# Reshaping a minibinder against L-asparaginase

The binder covered a patch of L-asparaginase built around an exposed β-strand edge, flanked by helices and loops that mix hydrophobic and polar side chains. All structures and binding effects described here were computed, not measured.

Target sequence: MKIKILITGGTIDKVYNDLTGELVFKNTHIVDMLNRARSMTDSISEVLFLKDSLAITKEDRQLILSKCLEANENKIVITHGTDTMVETAQLLGRKVKNKTVILFGAMIPYSVNHSDALFNLGFALSSVQTLSKGVYIAMNGRIFEFDKVIKNKIIGVFE

Starting binder, 64 residues: SIRRRNGYIVLTVIARPDGKPRELIYRFRSEAELREQIATLREFGNHDEADQLERRFAELKRAA

Predicted starting complex, target first:
């Protein structure tokens, strides 16, 4: 079973830049996370872009969609910033058939202690292998169908 | 010309976190995006991935 991991950024991939005092993107941490977790899943990772989800454009979401449609893999996991993840999930859910697609991210960067990143990655990888065809968000230990979910921005969880 | 799929530059590197290799595909919309990623990798000390991107891009250009 081959899993395609599409990487679009979000907090999961940010690091502290000690020259500017800002959280920035350098490169994805997903392959580091797979190795640190000793993952034996058969996966291939592709960086589409590294953006905060509030910076993701309509054209960016169309790129994610086209990659989901053209991929040979039937199991797809997408890293995505949390603020507009539901918007991307809804686009994919309307257009992508016959594949299992999981969107996930993190509230705390992988590079920071006590990050939720590894937990969410492991949860997403298990979910993509066990769920039926469809588009889902896998966050906070819960599975949401693409059209039955919101982000509660007050408490920082999906419901 | 550059090997493009719908105007993208697609390059594969071998990332070696903790010495264990994993294939990593980069998709860039332009040479400018590629150069920015290379510069960022070098800024944070990841010269191996930066070198690989440069070599793969040079190979892609020669094959065009």
């Amino acid at each position: 079973m081959k899993i395609k991991i599409l990487i679009t950024g979000g907090t999961i991939d940010k690091v502290y830049n000690d020259l500017t005092g800002e959280l920035v993107f350098k490169n994805t941490h997903i392959v580091d996370m797979l190795n640190r977790a000793r993952s034996m899943t058969d996966s291939i990772s592709e960086v589409l872009f590294l953006k905060d989800s509030l910076a993701i454009t309509k054209e960016d979401r169309q790129l994610i969609l086209s990659k989901c449609l053209e991929a040979n893999e039937n199991k797809i996991v997408i890293t995505h910033g949390t603020d507009t993840m539901v918007e991307t999930a809804q686009l994919l859910g309307r257009k992508v058939k016959n594949k299992t697609v999981i969107l996930f991210g993190a509230m705390i960067p992988y590079s920071v202690n006590h990050s939720d990143a590894l937990f969410n990655l492991g949860f997403a990888l298990s979910s993509v292998q066990t769920l039926s065809k469809g588009v889902y968000i896998a966050m906070n230990g819960r599975i949401f169908e693409f059209d039955k979910v919101i982000k509660n921005k007050i408490i920082g969880v999906f419901e | 010309s550059i090997r493009r799929r719908n105007g993208y530059i697609v390059l594969t590197v071998i990332a070696r976190p903790d010495g264990k290799p994993r294939e990593l595909i980069y998709r860039f919309r332009s040479e400018a995006e590629l150069r920015e990623q290379i510069a960022t990798l070098r800024e944070f000390g990841n010269h191996d991935e930066a070198d690989q991107l440069e070599r793969r891009f040079a190979e892609l250009k020669r094959a065009a």

Each candidate was made from, and compared with, the working design, the best one so far. Substitutions always refer to the binder.

## Y8->L, R27->Y, F44->E

Loop residue Y8 touched target L63, and helical F44 touched target V15 and K26. R27, on the binder's second strand, formed a salt bridge with target E46 but lay near positively charged K67.

The combination was predicted to be beneficial and became the working design. Y27 hydrogen-bonded to target E46 and lay against V47, L48 and K67, plausibly relieving repulsion. L8 still touched target L63, and E44 target K26, which gained a salt bridge from binder E43.

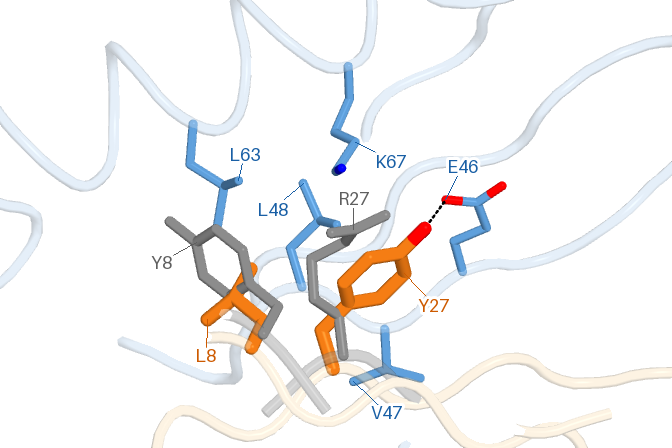
R27->Y and Y8->L, old side chains gray and new orange, with target E46, V47, L48, L63 and K67 in blue. Only one of the repeated predictions is pictured each time, with dashes for its possible hydrogen bonds; the text counts only contacts that most of the models share.

## R5->K, P17->Q, R22->M, E44->Y

Loop residue R5 paired with target E70, and E44 touched target K26. P17, in another loop, and strand residue R22 covered target V31 and N35, with R22 also hydrogen-bonding to target N35 and the S39 backbone.

The modelled interaction became much weaker. No reliable binding mode emerged, perhaps partly because methionine cannot replace arginine's hydrogen bonds.

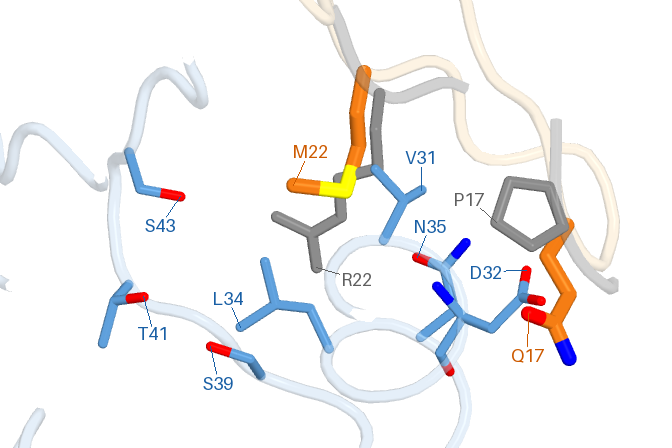
R22->M and P17->Q beside target V31, L34, N35 and S39.

## R5->E, P17->I, R22->F, T40->I

R5 lay near target K67 and E70, P17 and R22 against the target helix bearing N35, and helical T40 against target K26.

This set was predicted to be strongly deleterious. The binder could not be placed with confidence; losing proline may have loosened its loop.

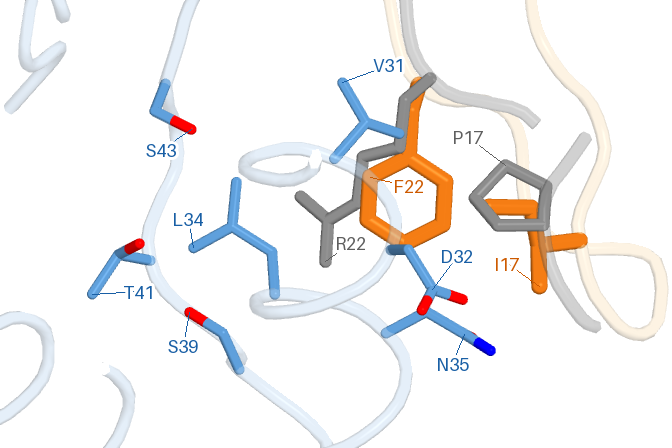
R22->F and P17->I beside target V31, D32, L34 and N35.

## D18->Y, I25->L, Q37->W, E43->Y

Loop residue D18 sat near acidic target D32, and strand residue I25 against target I44 and E46. From the first helix, Q37 hydrogen-bonded to target K26 and N27, and E43 paired with target K26.

Predicted binding weakened sharply. Y18 reached target D32 and R36, and L25 preserved the strand contacts. However, W37 rested on target K26 and N27 without hydrogen bonds, and Y43 lost the salt bridge. Added bulk apparently did not compensate.

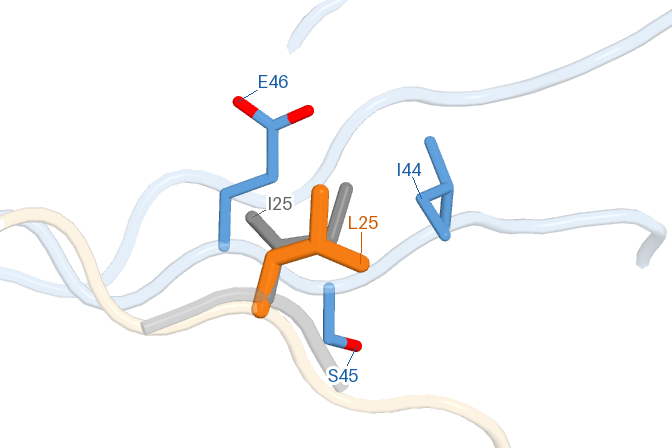
I25->L against target I44, S45 and E46.

## R5->E, E23->P, Y27->N, E44->H

Strand residues E23 and Y27 met target I44 and E46 respectively, while R5 paired with target E70 and E44 touched target K26.

The substitutions were predicted to be very harmful, leaving no dependable complex. Proline lacks a backbone NH and may have disturbed the strand, while asparagine offers less surface than tyrosine.

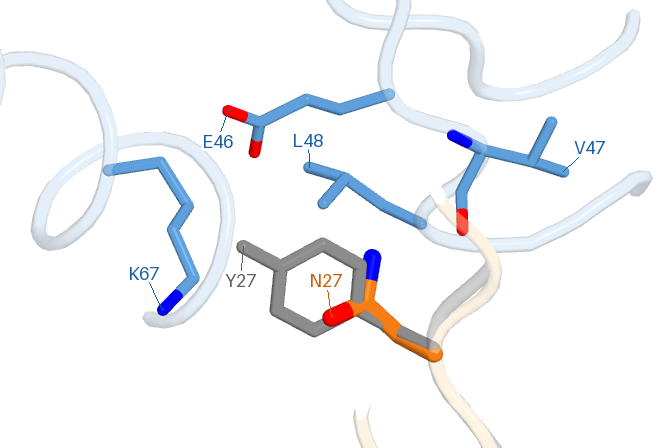
Y27->N overlaid on the earlier pose, with target E46, V47, L48 and K67.

## R5->E, L8->Y, D18->G, E44->F

R5 and D18 lay near like charges, target K67 and D32. L8 touched target L63, and E44 target K26.

The modelled interaction got weaker. E5 paired with target K67 but now faced acidic E70, Y8 still touched target L63, and G18 made no lasting contact. F44 regained target V15, yet binder E43 lost its salt bridge, possibly offsetting the gains.

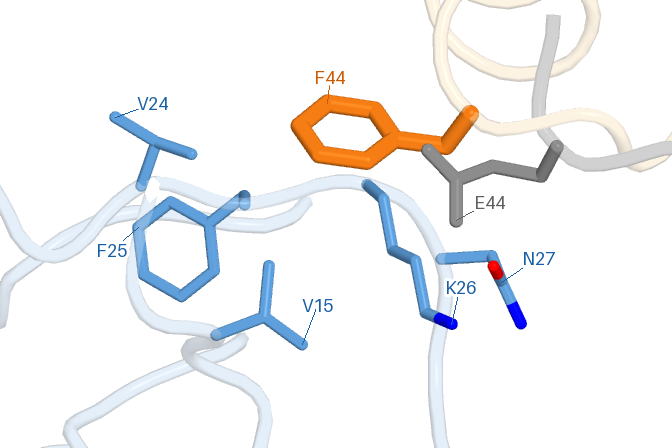
E44->F near target V15, K26 and N27.

## P21->S, I25->T, I38->V

I25 rested on target I44 and E46; loop P21 and helical I38 had no persistent target partners.

The trio was predicted to weaken binding greatly. T25 kept the backbone hydrogen bonds, but both it and binder E23 lost target I44. S21 and V38 stayed off the interface, so any effect of theirs probably came through the binder's fold.

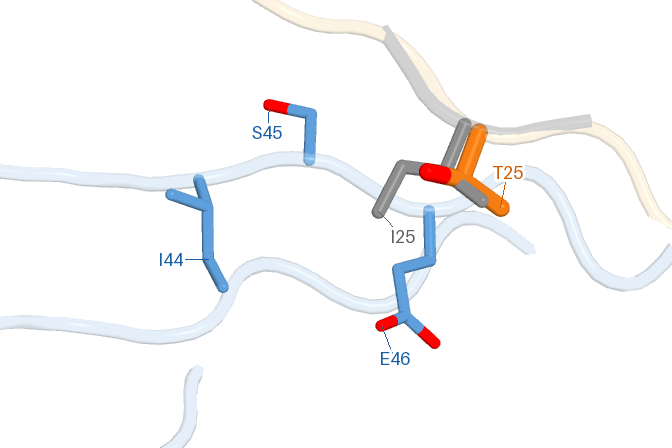
I25->T beside target I44, S45 and E46.

## P17->N, K20->L, R22->H, Y26->F

P17, its loop neighbour K20, and R22 all hydrogen-bonded to target N35, the first two through their backbones. Strand residue Y26 touched target V47.

The predicted effect was severely deleterious. No trustworthy arrangement remained, possibly because the network around target N35 was disrupted.

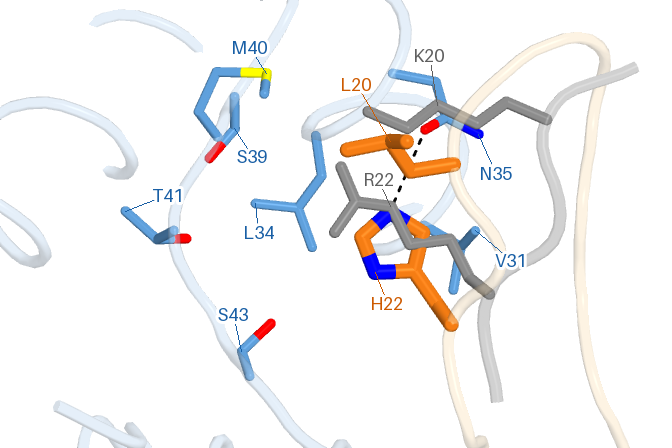
R22->H and K20->L near target V31, L34, N35 and S39.

## P17->S, E23->I, R29->V

P17 covered target V31, D32 and N35, E23 touched target I44, and loop residue R29 paired with target D60.

Modelled binding became far weaker, with the binder's position uncertain. A more flexible loop or the missing salt bridge could have contributed.

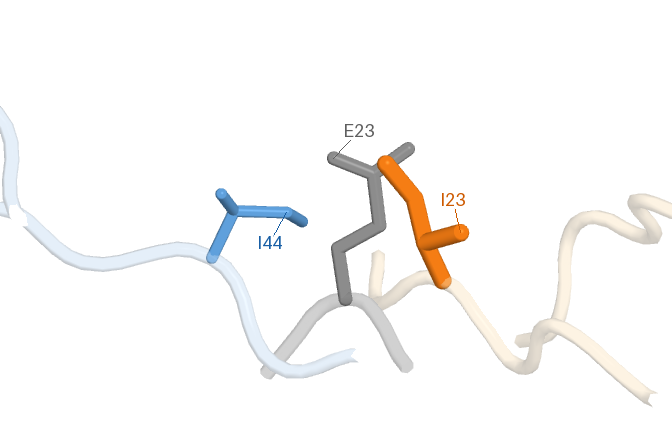
E23->I overlaid on the earlier pose, beside target I44.

## K20->R, R22->F, I25->T, E44->Y

K20 hydrogen-bonded to target N35, and R22 to target N35 and S39. I25 touched target I44 and E46, and E44 target K26.

This candidate was predicted to weaken binding. R20 took over the bond to the target S39 backbone, F22 covered target V31, L34 and N35, and Y44 stayed on target K26. T25 lost target I44, although the contacts did not clearly explain the decline.

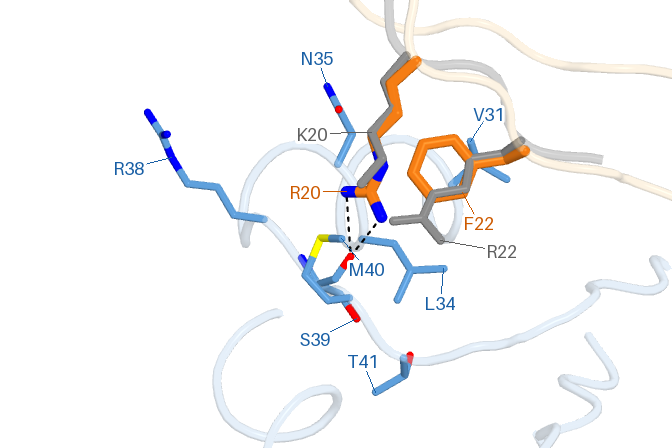
R22->F and K20->R with target V31, L34, N35 and S39.

## R5->E, L24->N, Q37->Y

Strand residue L24 nestled among target T28, V31, S45 and V47. R5 paired with target E70, and Q37 bonded to target K26 and N27.

The changes were predicted to be highly harmful, and no credible complex formed. Polar asparagine probably suited the target's valines poorly.

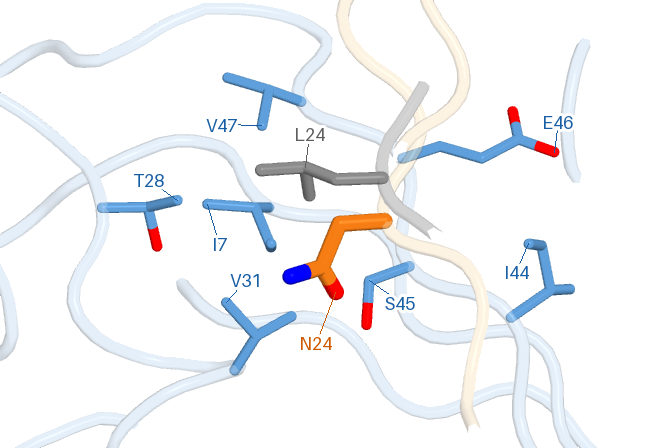
L24->N overlaid on the earlier pose, with target T28, V31, S45 and V47.

## N6->L, D18->Y, R22->P, Y26->H

Loop residue N6 grazed target E70, and D18 lay near target D32. R22 covered target V31, L34 and N35, and Y26 touched target V47.

The computed interaction weakened drastically. Placement was unreliable; proline may have distorted the strand while removing arginine's contacts.

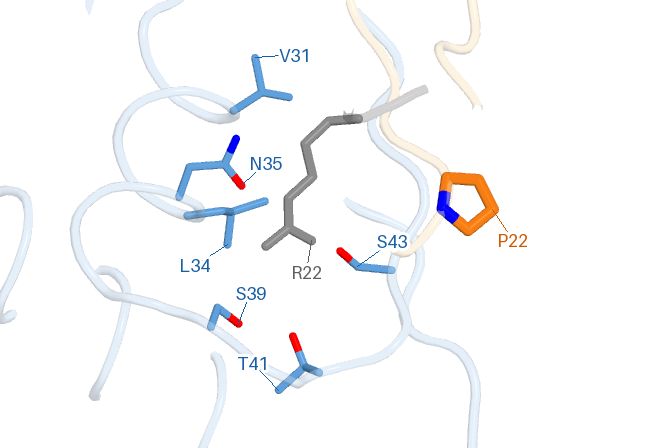
R22->P overlaid on the earlier pose, with target V31, L34 and N35.

## R5->E, P17->V, R22->F, R29->K

R5 and R29 formed salt bridges with target E70 and D60, while P17 and R22 shared target V31 and N35.

A large loss of binding was predicted, without a well-defined complex. Every candidate replacing P17 fared this way, suggesting that proline mattered, though it never changed alone.

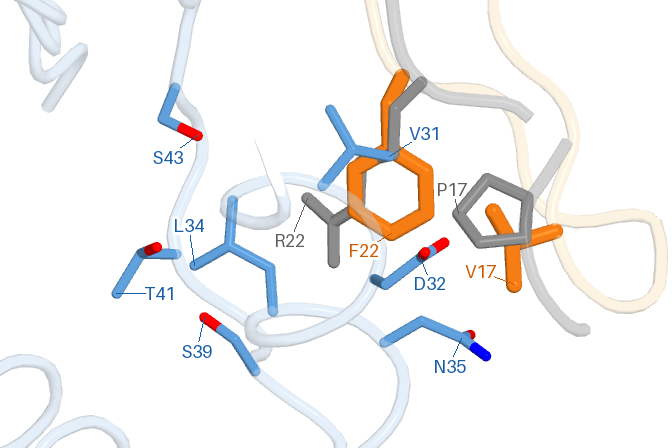
R22->F and P17->V beside target V31, D32, L34 and N35.

## K20->R, R22->F, Q37->M, T40->I

K20 and R22 bonded to target N35, R22 also to target S39. Q37 bonded to target K26 and N27, and T40 touched target K26.

The set was predicted to strengthen binding and became the working design. F22 covered target V31, L34 and N35, while R20 hydrogen-bonded to target N35 and the S39 backbone, apparently dividing the old arginine's jobs between them. M37 touched target N27, I40 touched target K26, and binder E23 gained a backbone bond to target S45. The same R20 and F22 had appeared in a candidate predicted to be harmful, so their accompanying substitutions evidently mattered.

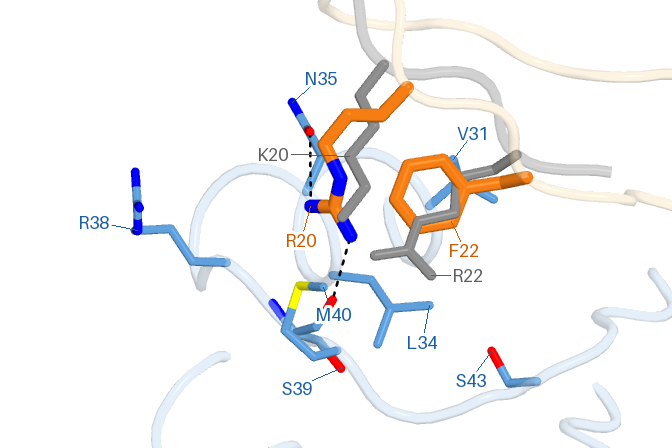
R22->F and K20->R with target V31, L34, N35 and S39.

## L8->W, L24->Y, Y27->W, M37->L

L8 touched target L63, and M37 target N27. L24 sat among target V31, S45 and V47, while Y27 hydrogen-bonded to target E46 and K67.

The modelled interaction got much weaker. No convincing fit emerged, perhaps because larger rings crowded the paired strands.

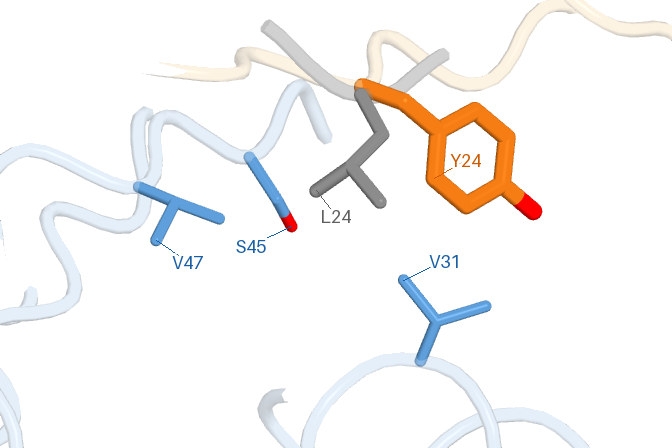
L24->Y overlaid on the earlier pose, with target V31, S45 and V47.

## R20->Y, F22->D, Y26->V

R20 bonded to target N35 and S39, F22 covered target V31 and L34, and Y26 contacted target N27 and V47.

These were predicted to be strongly deleterious, leaving the geometry unresolved. Placing charged aspartate against hydrophobic side chains was a likely cost.

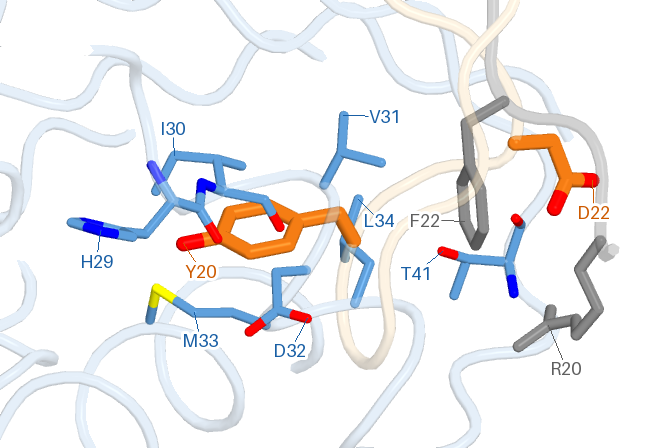
R20->Y and F22->D overlaid on the earlier pose, near target V31, D32 and L34.

## I25->T, H47->F, R56->A

I25 touched target I44 and E46; H47 and R56, in the second helix, made no sustained target contact.

The result was predicted to be neutral, and the working design stayed. T25 lost target I44 but kept the backbone pairing, while F47 and A56 remained off the interface. Earlier declines involving threonine may therefore have depended on context.

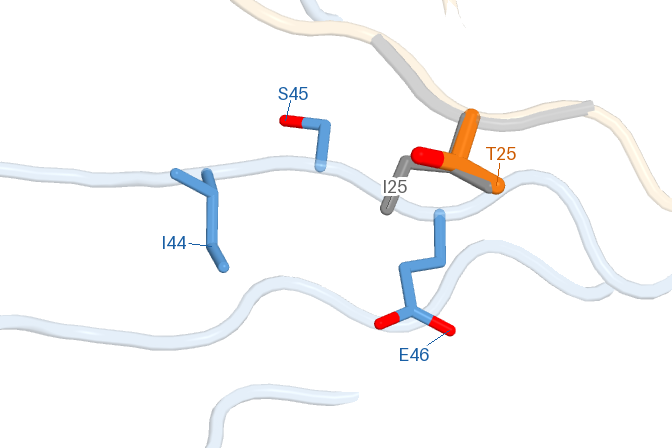
I25->T with target I44, S45 and E46.

## D18->Q, Y26->S, L41->D, E44->Y

D18 hydrogen-bonded to target N35. Y26 bonded to target N27 and touched V47, while helical L41 and E44 only brushed the target loop around N27.

Predicted binding fell steeply, and no reliable placement remained. Serine probably could not span tyrosine's contacts, and aspartate may have destabilized the helix.

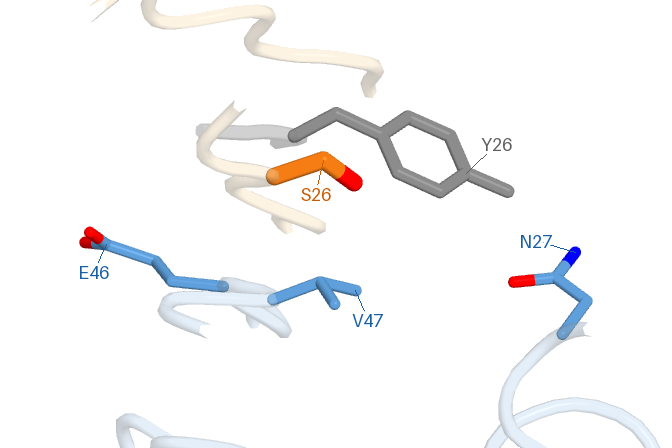
Y26->S overlaid on the earlier pose, with target N27, E46 and V47.

## The resulting design

The best design carried Y8->L, K20->R, R22->F, R27->Y, Q37->M, T40->I and F44->E. It was predicted to bind far better than the start, with a confidently modelled interface.

Final sequence: SIRRRNGLIVLTVIARPDGRPFELIYYFRSEAELREMIAILREEGNHDEADQLERRFAELKRAA

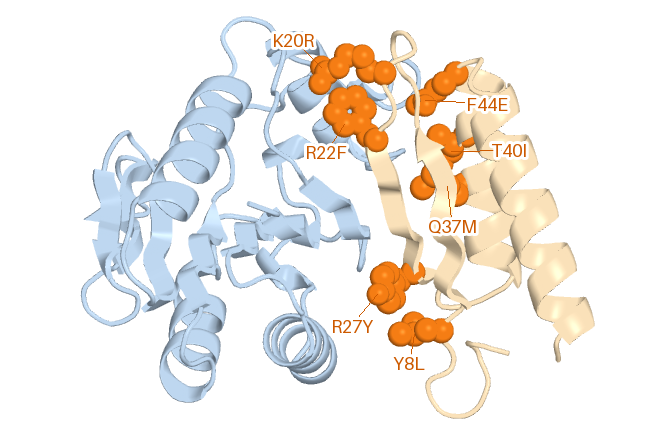
The final complex, target pale blue and binder pale orange, with substituted side chains as orange spheres.

## What this target wants

The predictions favored a binder strand, positions 22 to 27, paired through its backbone with target S45 and V47. Hydrophobic F22 and L24 covered target V31, L34 and V47. Y26 and Y27 combined ring contacts with hydrogen bonds to target N27, E46 and K67. Binder position 25 suited isoleucine, with threonine tolerated in one setting.

Around that strand, the models favored rigid P17 and hydrogen-bonding D18 and R20 near target N35, and leucine at position 8 against target L63. Nonpolar M37 and I40 and acidic E43 suited the target's K26–N27 loop.

Candidates fared poorly in prediction when they replaced binder P17, put proline in the strand, placed an acid at 22, made 24 polar or bulky, or gave up either strand tyrosine. Because substitutions always came in groups, these individual preferences remain inferences.